Researcher: The site on this DUF5318 domain-containing protein from Corynebacterium mixes greasy strand residues with histidines and acidic side chains. How does a nanobody cover the nonpolar patches while satisfying the polar groups between them?

The target is: MAYKHVVSHAWERAQHLRQLRAGQLQREEVCDADFLLRAAAEHHGVAMQQDCPICGGPLTLTRWIYGDNLGRRSGSARSEQEIADLVAEGLEFTVHNVEVCRECRWNHLIRAATACAAC

The starting nanobody is: QVQLQESGGGLVQAGGSLRLSCAASGRTYSIAIMGWFRQAPGKEREFVTAILVLVTYRNYADSVKGRFTISRDNAKNTAYLQMNSLKPEDTAVYYCAGGSSSGWSSISDYSYWGQGTQVTVSS

Modelled complex:
């Protein structure tokens, strides 16, 4: 399995943090992870090495899959192994990497890519 | 398939406000991102704003930052564009878009498009 069309959202993440420090963005606007996202972080998430940029707490990575060819599986959180299994079925689809802090509810998209067979 | 329908366009005086809606129907679970684009006469369609379905992560074109706000009601599969402090240069046909691609600011990032709604801002 491989990833292609990789887009980093690190610049947007840094911009939002800068706006927050400047008072141009409120904590409530970015610390708003809903129940579905928090549940995914608890049950499907992988611990990140970096800490939450807001509260210093643990930061968790979640992976979300999207694609017309996924049917009702689209919009669900999956493990890296589950993504590999779908690719082995011959599917190609978008994966969003979303970081979540379960303590303060910070959340941000950090990377988007297309999961595909090794190319 | 996904169908998108815009509403809320119209004529407004400069300095005024409008709220656009974009209702999604069909296989809406395949949409990761909803966006708004606009096209003024004689110009190319340009990015205005986008919001992710899962997170309240929003992005705005520089020309609309601080004046426009995108939001989403997931229960209704609807995105909203609140446009404040409108200027004559905001006059355009506004298009709602939906997609599942890796990016969000290019026309090619979106697979589904509405028919557009006219916004006209008079002096």
């Amino acid at each position: 399995m491989a990833y292609k069309h990789v887009v980093s959202h690190a610049w947007e993440r840094a911009q939002h943090l800068r706006q927050l420090r400047a008072g141009q963005l409120q904590r409530e606007e970015v610390c708003d992870a809903d129940f579905l996202l928090r549940a995914a972080a608890e049950h499907h998430g992988v611990a990140m090495q970096q800490d939450c940029p807001i509260c210093g707490g643990p930061l968790t990575l979640t992976r979300w899959i999207y694609g017309d060819n996924l049917g009702r599986r689209s919009g669900s959180a999956r493990s890296e192994q589950e993504i590999a299994d779908l690719v082995a079925e011959g599917l190609e689809f978008t994966v969003h990497n979303v970081e979540v802090c379960r303590e303060c509810r910070w959340n941000h998209l950090i990377r988007a890519a297309t999961a595909c067979a090794a190319c | 398939q996904v169908q998108l329908q815009e509403s809320g366009g119209g004529l407004v005086q400069a300095g005024g406000s409008l709220r656009l809606s974009c209702a999604a129907s069909g296989r809406t679970y395949s949409i990761a991102i909803m966006g708004w684009f606009r096209q003024a006469p004689g110009k190319e369609r340009e990015f205005v704003t986008a919001i992710l379905v899962l997170v309240t992560y929003r992005n705005y074109a520089d020309s609309v930052k601080g004046r426009f706000t995108i939001s989403r009601d997931n229960a209704k599969n609807t995105a909203y564009l609140q446009m404040n402090s409108l200027k004559p240069e905001d006059t355009a046909v506004y298009y709602c878009a939906g997609g599942s691609s890796s990016g969000w600011s290019s026309i090619s990032d979106y697979s589904y498009w509405g028919q557009g709604t006219q916004v006209t801002v008079s002096s």

Modeller: Every structure here, and every gain, loss or tie, is a computational estimate rather than a measurement. Numbering runs sequentially along each chain, without an antibody scheme. Mutations are always in the binder, and each mutant is compared with the parent sequence, the best design so far.

Researcher: What does Tyr112Phe, in CDR3, do to the strength of the complex?

Modeller: It is predicted to weaken it. The tyrosine hydrogen-bonds to target Asp68, whereas phenylalanine only grazes it, so the hydroxyl probably matters.

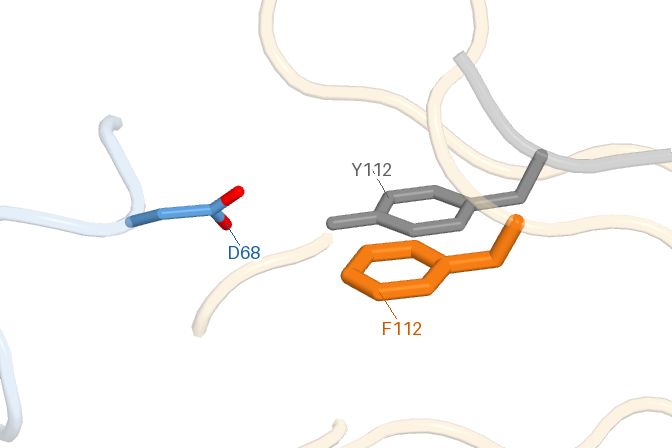
Tyr112Phe beside target Asp68, with the old side chain gray, the new one orange and target residues blue. These views use one predicted model apiece and draw its polar contacts as dashes; the description keeps to bonds found in a majority of the models.

Researcher: What is the expected outcome of Ser102Phe, also in CDR3?

Modeller: Probably much diminished binding. Phenylalanine still meets target His5, Val7 and Ala112, but forfeits serine's hydrogen bond to the His5 backbone. Binder Trp104 also leaves target Glu12, suggesting that the ring crowds the loop.

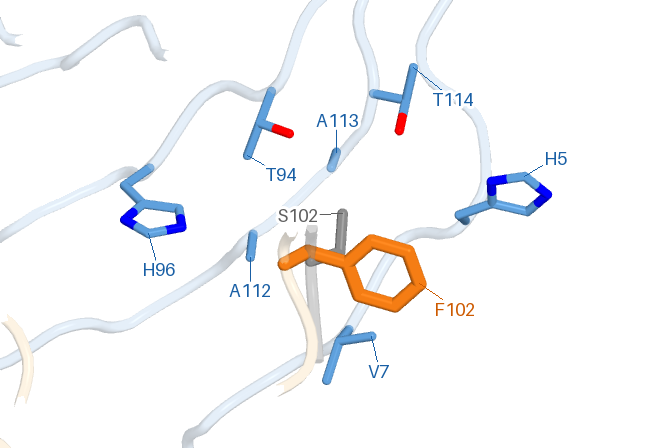
Ser102Phe near target His5, Val7 and Ala112.

Researcher: Suppose I claim that Val55Thr+Tyr112Met binds better than the parent sequence. Do you agree?

Modeller: I disagree; it is predicted to bind worse. In CDR2, valine rests against target Val98 and Asn107, while the more polar threonine only brushes Asn107. Methionine loses the bond to target Asp68. Either change could be responsible.

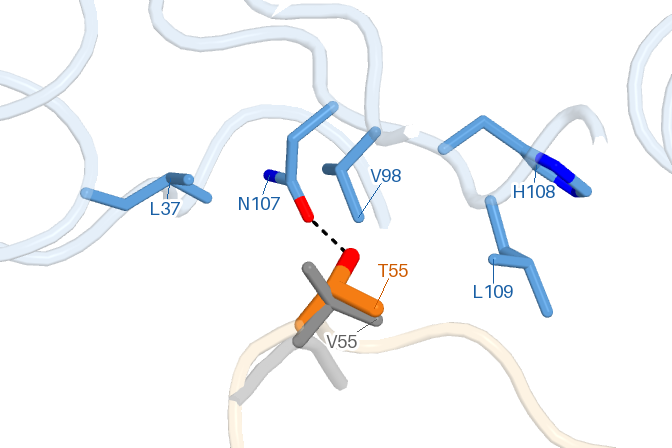
Val55Thr near target Val98 and Asn107.

Researcher: Is the binder improved by Ser30Tyr+Ala32Leu, in CDR1?

Modeller: It appears not; predicted binding worsens sharply. In the parent sequence, serine bonds to target Asp68 and alanine sits against target Tyr66. The mutant has no reliable pose, so crowding by the larger side chains is only a guess.

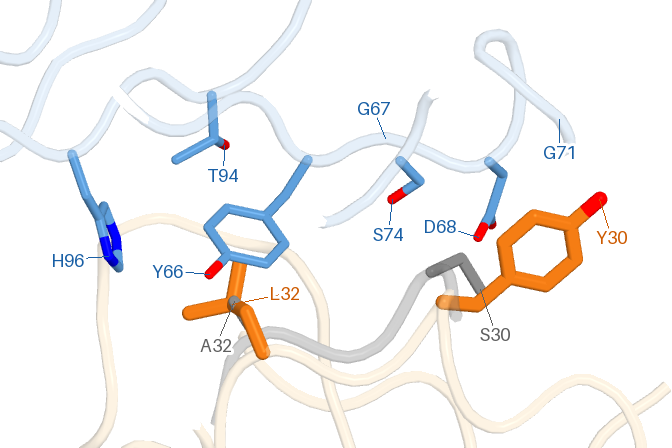
Ser30Tyr+Ala32Leu near target Tyr66 and Asp68.

Researcher: Would Gly103Glu, in CDR3, bind less well than the parent sequence?

Modeller: No, it is predicted to bind better, and it is carried forward. Glycine has no lasting contact, but glutamate lies against target Val7. Binder Ser101 gains a backbone hydrogen bond to target His96, and binder Trp104 reaches target Leu109. Replacing a flexible glycine may steady the loop.

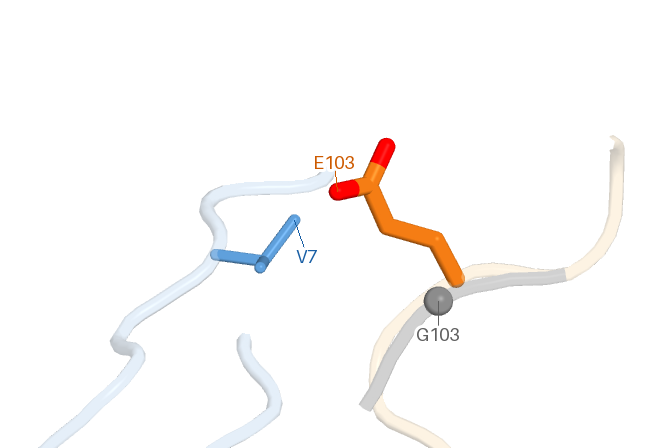
Gly103Glu beside target Val7.

Researcher: How does Glu103Tyr+Trp104Leu affect the strength of the complex?

Modeller: It weakens it greatly, by prediction. Tyrosine keeps the contact with target Val7, but leucine loses tryptophan's hold on target His9, Glu12 and Leu109. The missing broad ring is a likely cause, though this pair cannot isolate it.

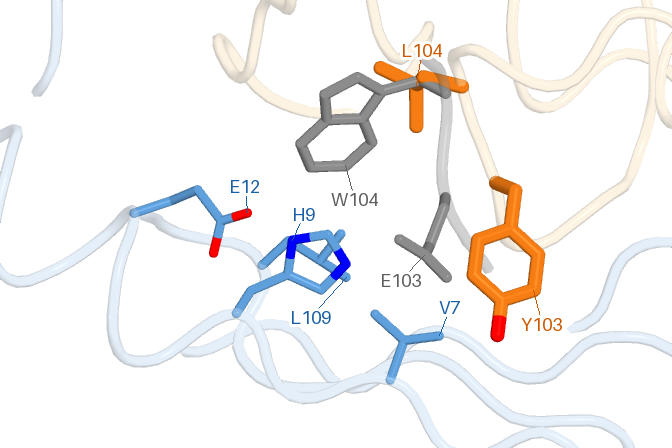
Glu103Tyr+Trp104Leu near target Val7, His9, Glu12 and Leu109.

Researcher: What should we expect from Ile33Tyr+Thr56Ser?

Modeller: Probably much improved binding, so both mutations join the parent sequence. In CDR2, serine hydrogen-bonds to target Asp32, which threonine merely touches in the outgoing parent. Position 33, in CDR1, has no steady contact either way, and binder Tyr29 loses a backbone bond to target Ser74. These contacts hardly explain so large a gain.

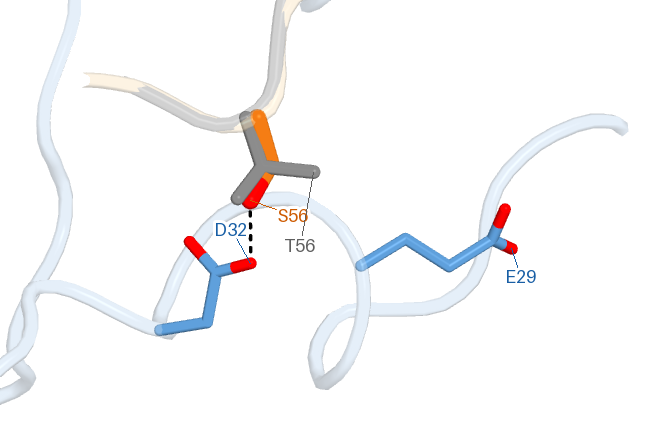
Thr56Ser near target Glu29 and Asp32.

Researcher: My next claim is that Arg27Tyr+Ser30Gly+Leu54Tyr+Ser100Gly is a better binder. Agree or disagree?

Modeller: Disagree; it is predicted to bind far worse, and the pose shifts. In CDR2, Leu54 nestles against target Leu37, Trp64 and Val98, whereas tyrosine meets Gly75 instead. Binder Gly100 loses serine's contact with target Tyr66. Binder Tyr27 and Gly30 engage target Asp68, apparently without making up for the lost nonpolar packing.

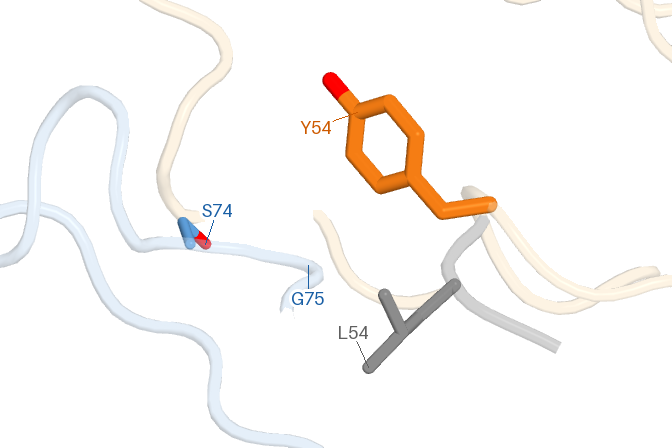
Leu54Tyr near target Ser74 and Gly75, with the old binder laid onto the new pose.

Researcher: Does Ile31Val+Leu54Tyr+Tyr57Thr+Glu103Tyr improve the binder?

Modeller: It appears not; predicted binding falls steeply. Tyr54 touches target Leu36 and Trp64 but misses Leu37 and Val98. In CDR2, Thr57 gives up target Glu12 and His16, keeps His108 and bonds to the Leu109 backbone. Positions 31 and 103 keep their contacts, while binder Trp104 loses target His9 and Leu109. The blame cannot be divided.

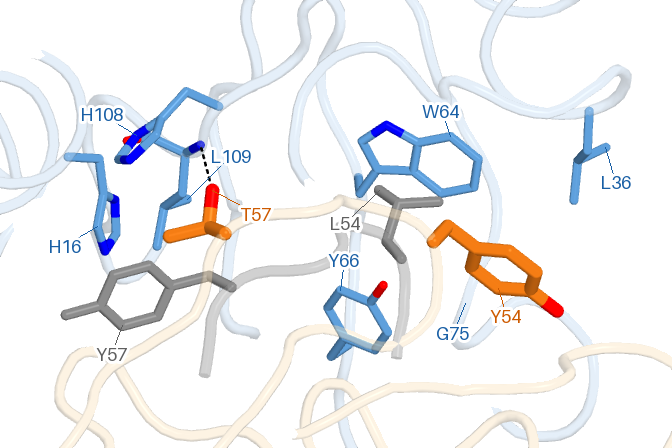
Leu54Tyr+Tyr57Thr near target Leu36, Trp64, His108 and Leu109.

Researcher: Would Leu54Phe alone bind less well than the parent sequence?

Modeller: Yes, far less well in the prediction. Of leucine's target partners, phenylalanine keeps Trp64 and loses Leu37 and Val98. It is just as nonpolar, so this patch seems to need a branched shape rather than a flat ring, which fits the tyrosine mutants too.

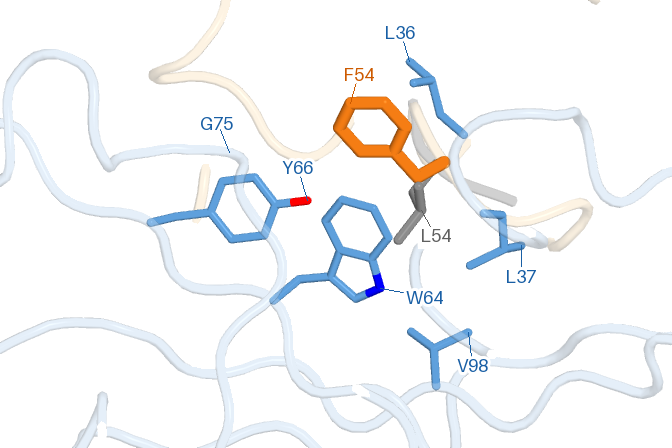
Leu54Phe near target Leu37, Trp64 and Val98.

Researcher: What does Tyr29His+Tyr57His do to the complex?

Modeller: The prediction is a weaker complex. In CDR1, His29 stays by target Arg72 and Ser74 and bonds to the Gly71 backbone. His57 bonds to target His108 and touches Leu109, but leaves Glu12 and His16. The new hydrogen bonds may not repay the loss of the larger rings.

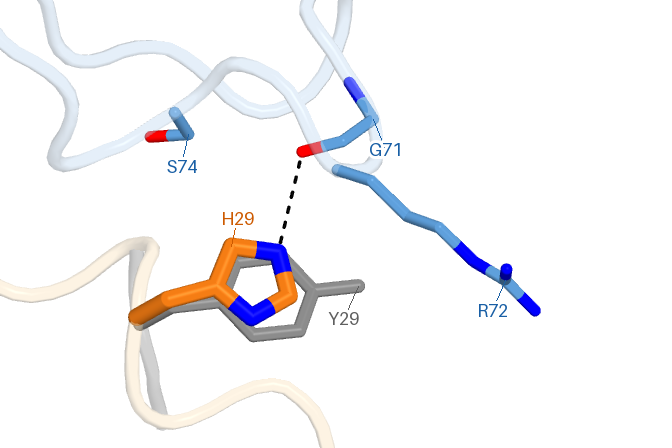
Tyr29His near target Gly71, Arg72 and Ser74.

Researcher: What is the likely outcome of Val53Thr, in CDR2?

Modeller: Probably unchanged binding, so the parent sequence stays. Neither side chain holds a contact with the target, which may be why the added hydroxyl is tolerated.

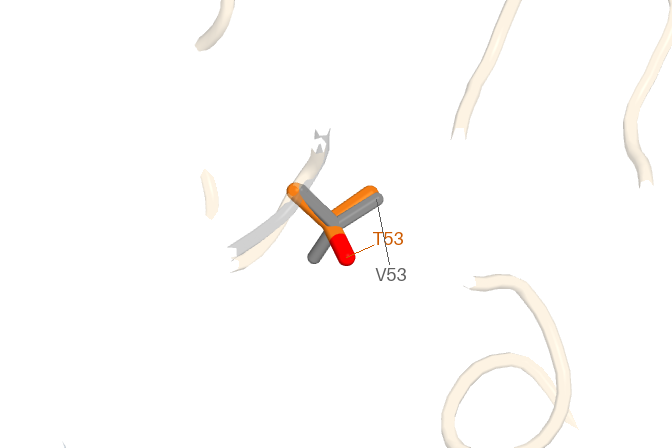
Val53Thr, with no target residue close enough to be drawn.

Researcher: Say Leu52Phe+Ser100Arg binds better. Would you agree?

Modeller: No, it is predicted to bind much worse. In CDR2, Phe52 keeps target Leu109 and adds His96, while in CDR3, Arg100 forms a salt bridge with target Asp68. Yet binder Leu54 loses target Val98, and binder Trp104 loses His9 and Leu109. The extra bulk may displace these neighbours.

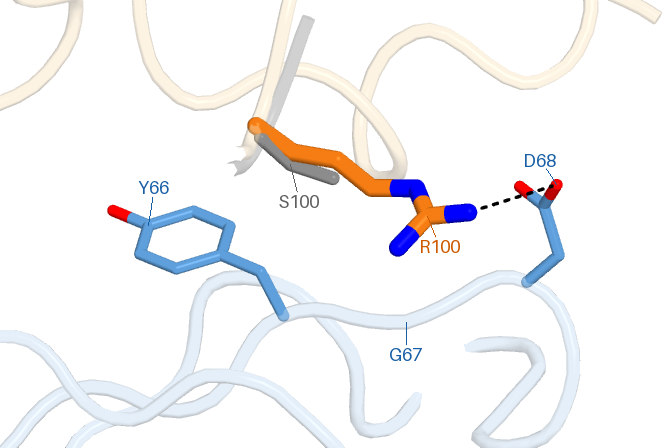
Ser100Arg near target Tyr66, Gly67 and Asp68.

Researcher: Is Ser101Gly, in CDR3, an improvement?

Modeller: Apparently not; modelled binding worsens. The backbone bond to target His96 survives, and binder Tyr33 even gains contact with that residue, so the contacts do not explain the drop.

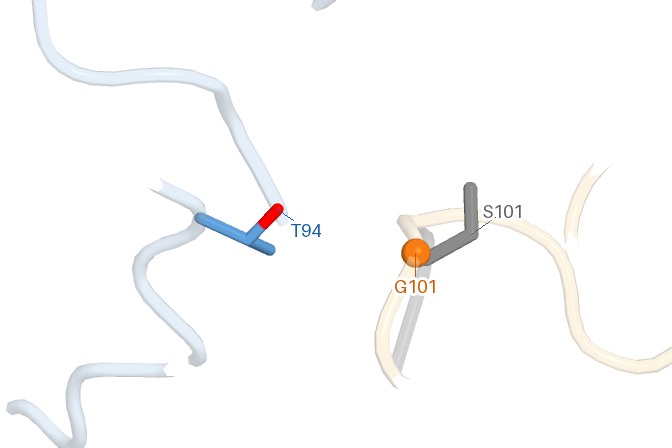
Ser101Gly near target Thr94.

Researcher: Would Tyr57Leu+Ser100Tyr bind less well?

Modeller: No, about as well in the prediction, and neither mutation is kept. Leu57 trades target His16 and His108 for His9 and Leu109. Tyr100 leaves target Tyr66 and bonds to Asp68, while binder Ser101 and Ser102 lose backbone bonds to target His96 and His9. Gains and losses may cancel.

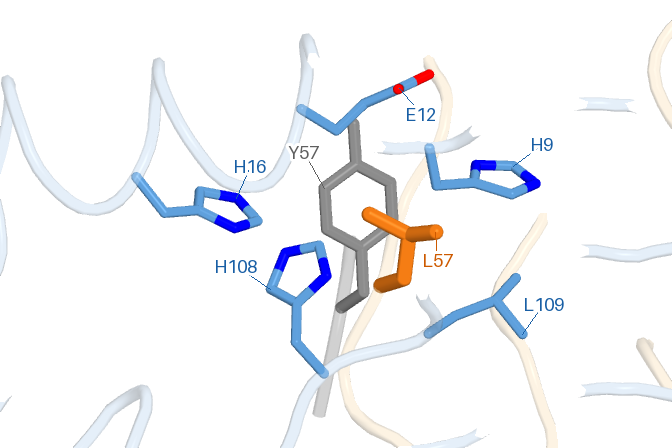
Tyr57Leu near target His9, Glu12, His16, His108 and Leu109.

Researcher: What does Ile31Val+Tyr57Thr+Ser101Gly+Ser102Thr do to binding strength?

Modeller: It is predicted to strengthen it, and this becomes the parent sequence. Thr57 leaves target Glu12 and His16 but hydrogen-bonds to His108 and the Leu109 backbone, and neighbouring binder Ser56 gains target Glu29 and Val30. Thr102 adds target Ala113 to Val7 and Ala112, suggesting room for a methyl where a ring fits poorly. Val31 and Gly101 keep the old contacts. No single mutation earns the credit, and Ser101Gly, unfavourable alone, may be a passenger.

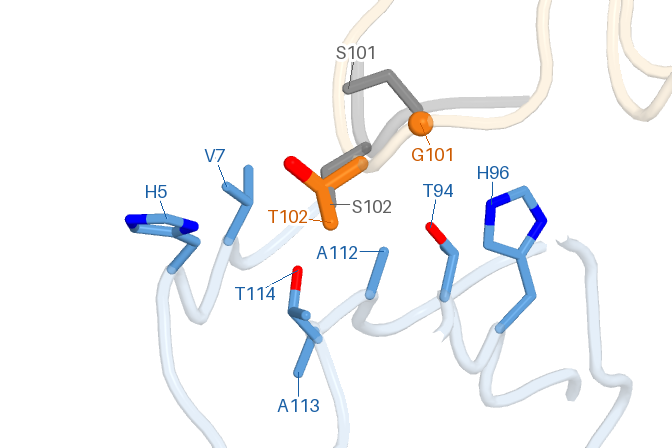
Ser101Gly+Ser102Thr near target Val7, His96, Ala112 and Ala113.

Researcher: What outcome is expected for Ser56Pro?

Modeller: Probably unchanged binding, so serine stays. Proline keeps the contact with target Val30 but loses the hydrogen bonds to Glu29, Asp32 and Asn107. Its rigidity may compensate, or those bonds may be worth little once the cost of shedding water is paid.

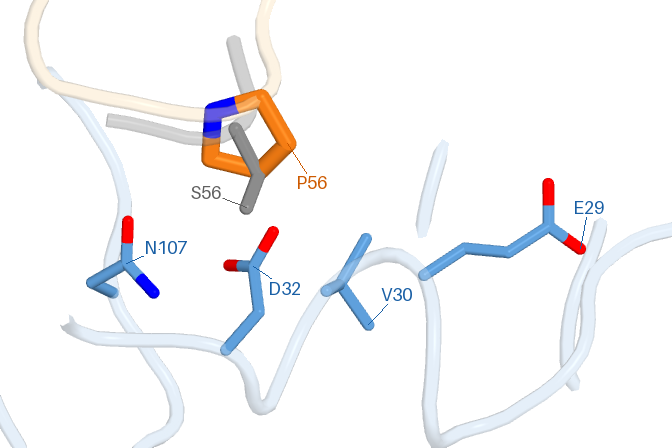
Ser56Pro near target Glu29, Val30, Asp32 and Asn107.

Researcher: I claim Gly101Met is a better binder. Agree or disagree?

Modeller: Disagree; it is predicted to bind worse. The backbone bond to target His96 remains, but methionine adds no contact and binder Trp104 loses target Leu109. The long side chain may disturb the loop.

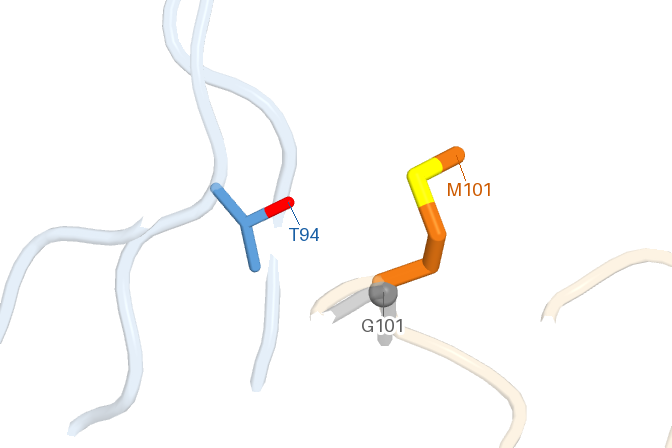
Gly101Met near target Thr94.

Researcher: Which design is best overall?

Modeller: It carries Ile31Val+Ile33Tyr+Thr56Ser+Tyr57Thr+Ser101Gly+Ser102Thr+Gly103Glu. It is predicted to bind far better than the start, with a confidently modelled interface.

Its sequence is: QVQLQESGGGLVQAGGSLRLSCAASGRTYSVAYMGWFRQAPGKEREFVTAILVLVSTRNYADSVKGRFTISRDNAKNTAYLQMNSLKPEDTAVYYCAGGSGTEWSSISDYSYWGQGTQVTVSS

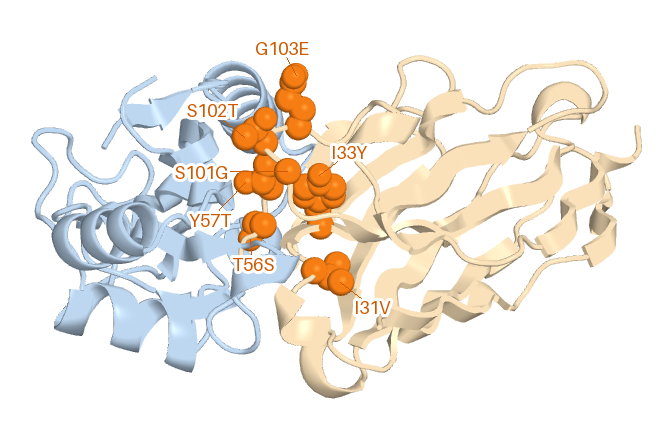
The whole final complex, with the target pale blue, the binder pale orange and side chains that differ from the start as orange spheres.

Researcher: So what does this target want from a binder?

Modeller: In CDR2, the predictions favor branched nonpolar side chains: Leu54 against target Leu37 and Trp64, and, less certainly, Leu52 and Val55 against Leu109 and Val98. Serine or proline suits binder position 56, and Thr57 supplies hydrogen bonds at target His108 and Leu109.

In CDR3, they favor small residues at 101 and 102, in a stretch whose backbone bonds to target Thr94, His96 and His9. They also favor Glu103 by target Val7, the broad Trp104 over His9 and Leu109, and the Tyr112 hydroxyl for Asp68. In CDR1, the best design keeps Tyr29 against target Gly71 and Arg72, and little Ala32 against Tyr66.

They argue against rings at binder positions 54 and 102, methionine at 101, and enlarging 30 and 32 together. An added hydrogen bond or salt bridge is not predicted to rescue a mutant that loses its central nonpolar packing.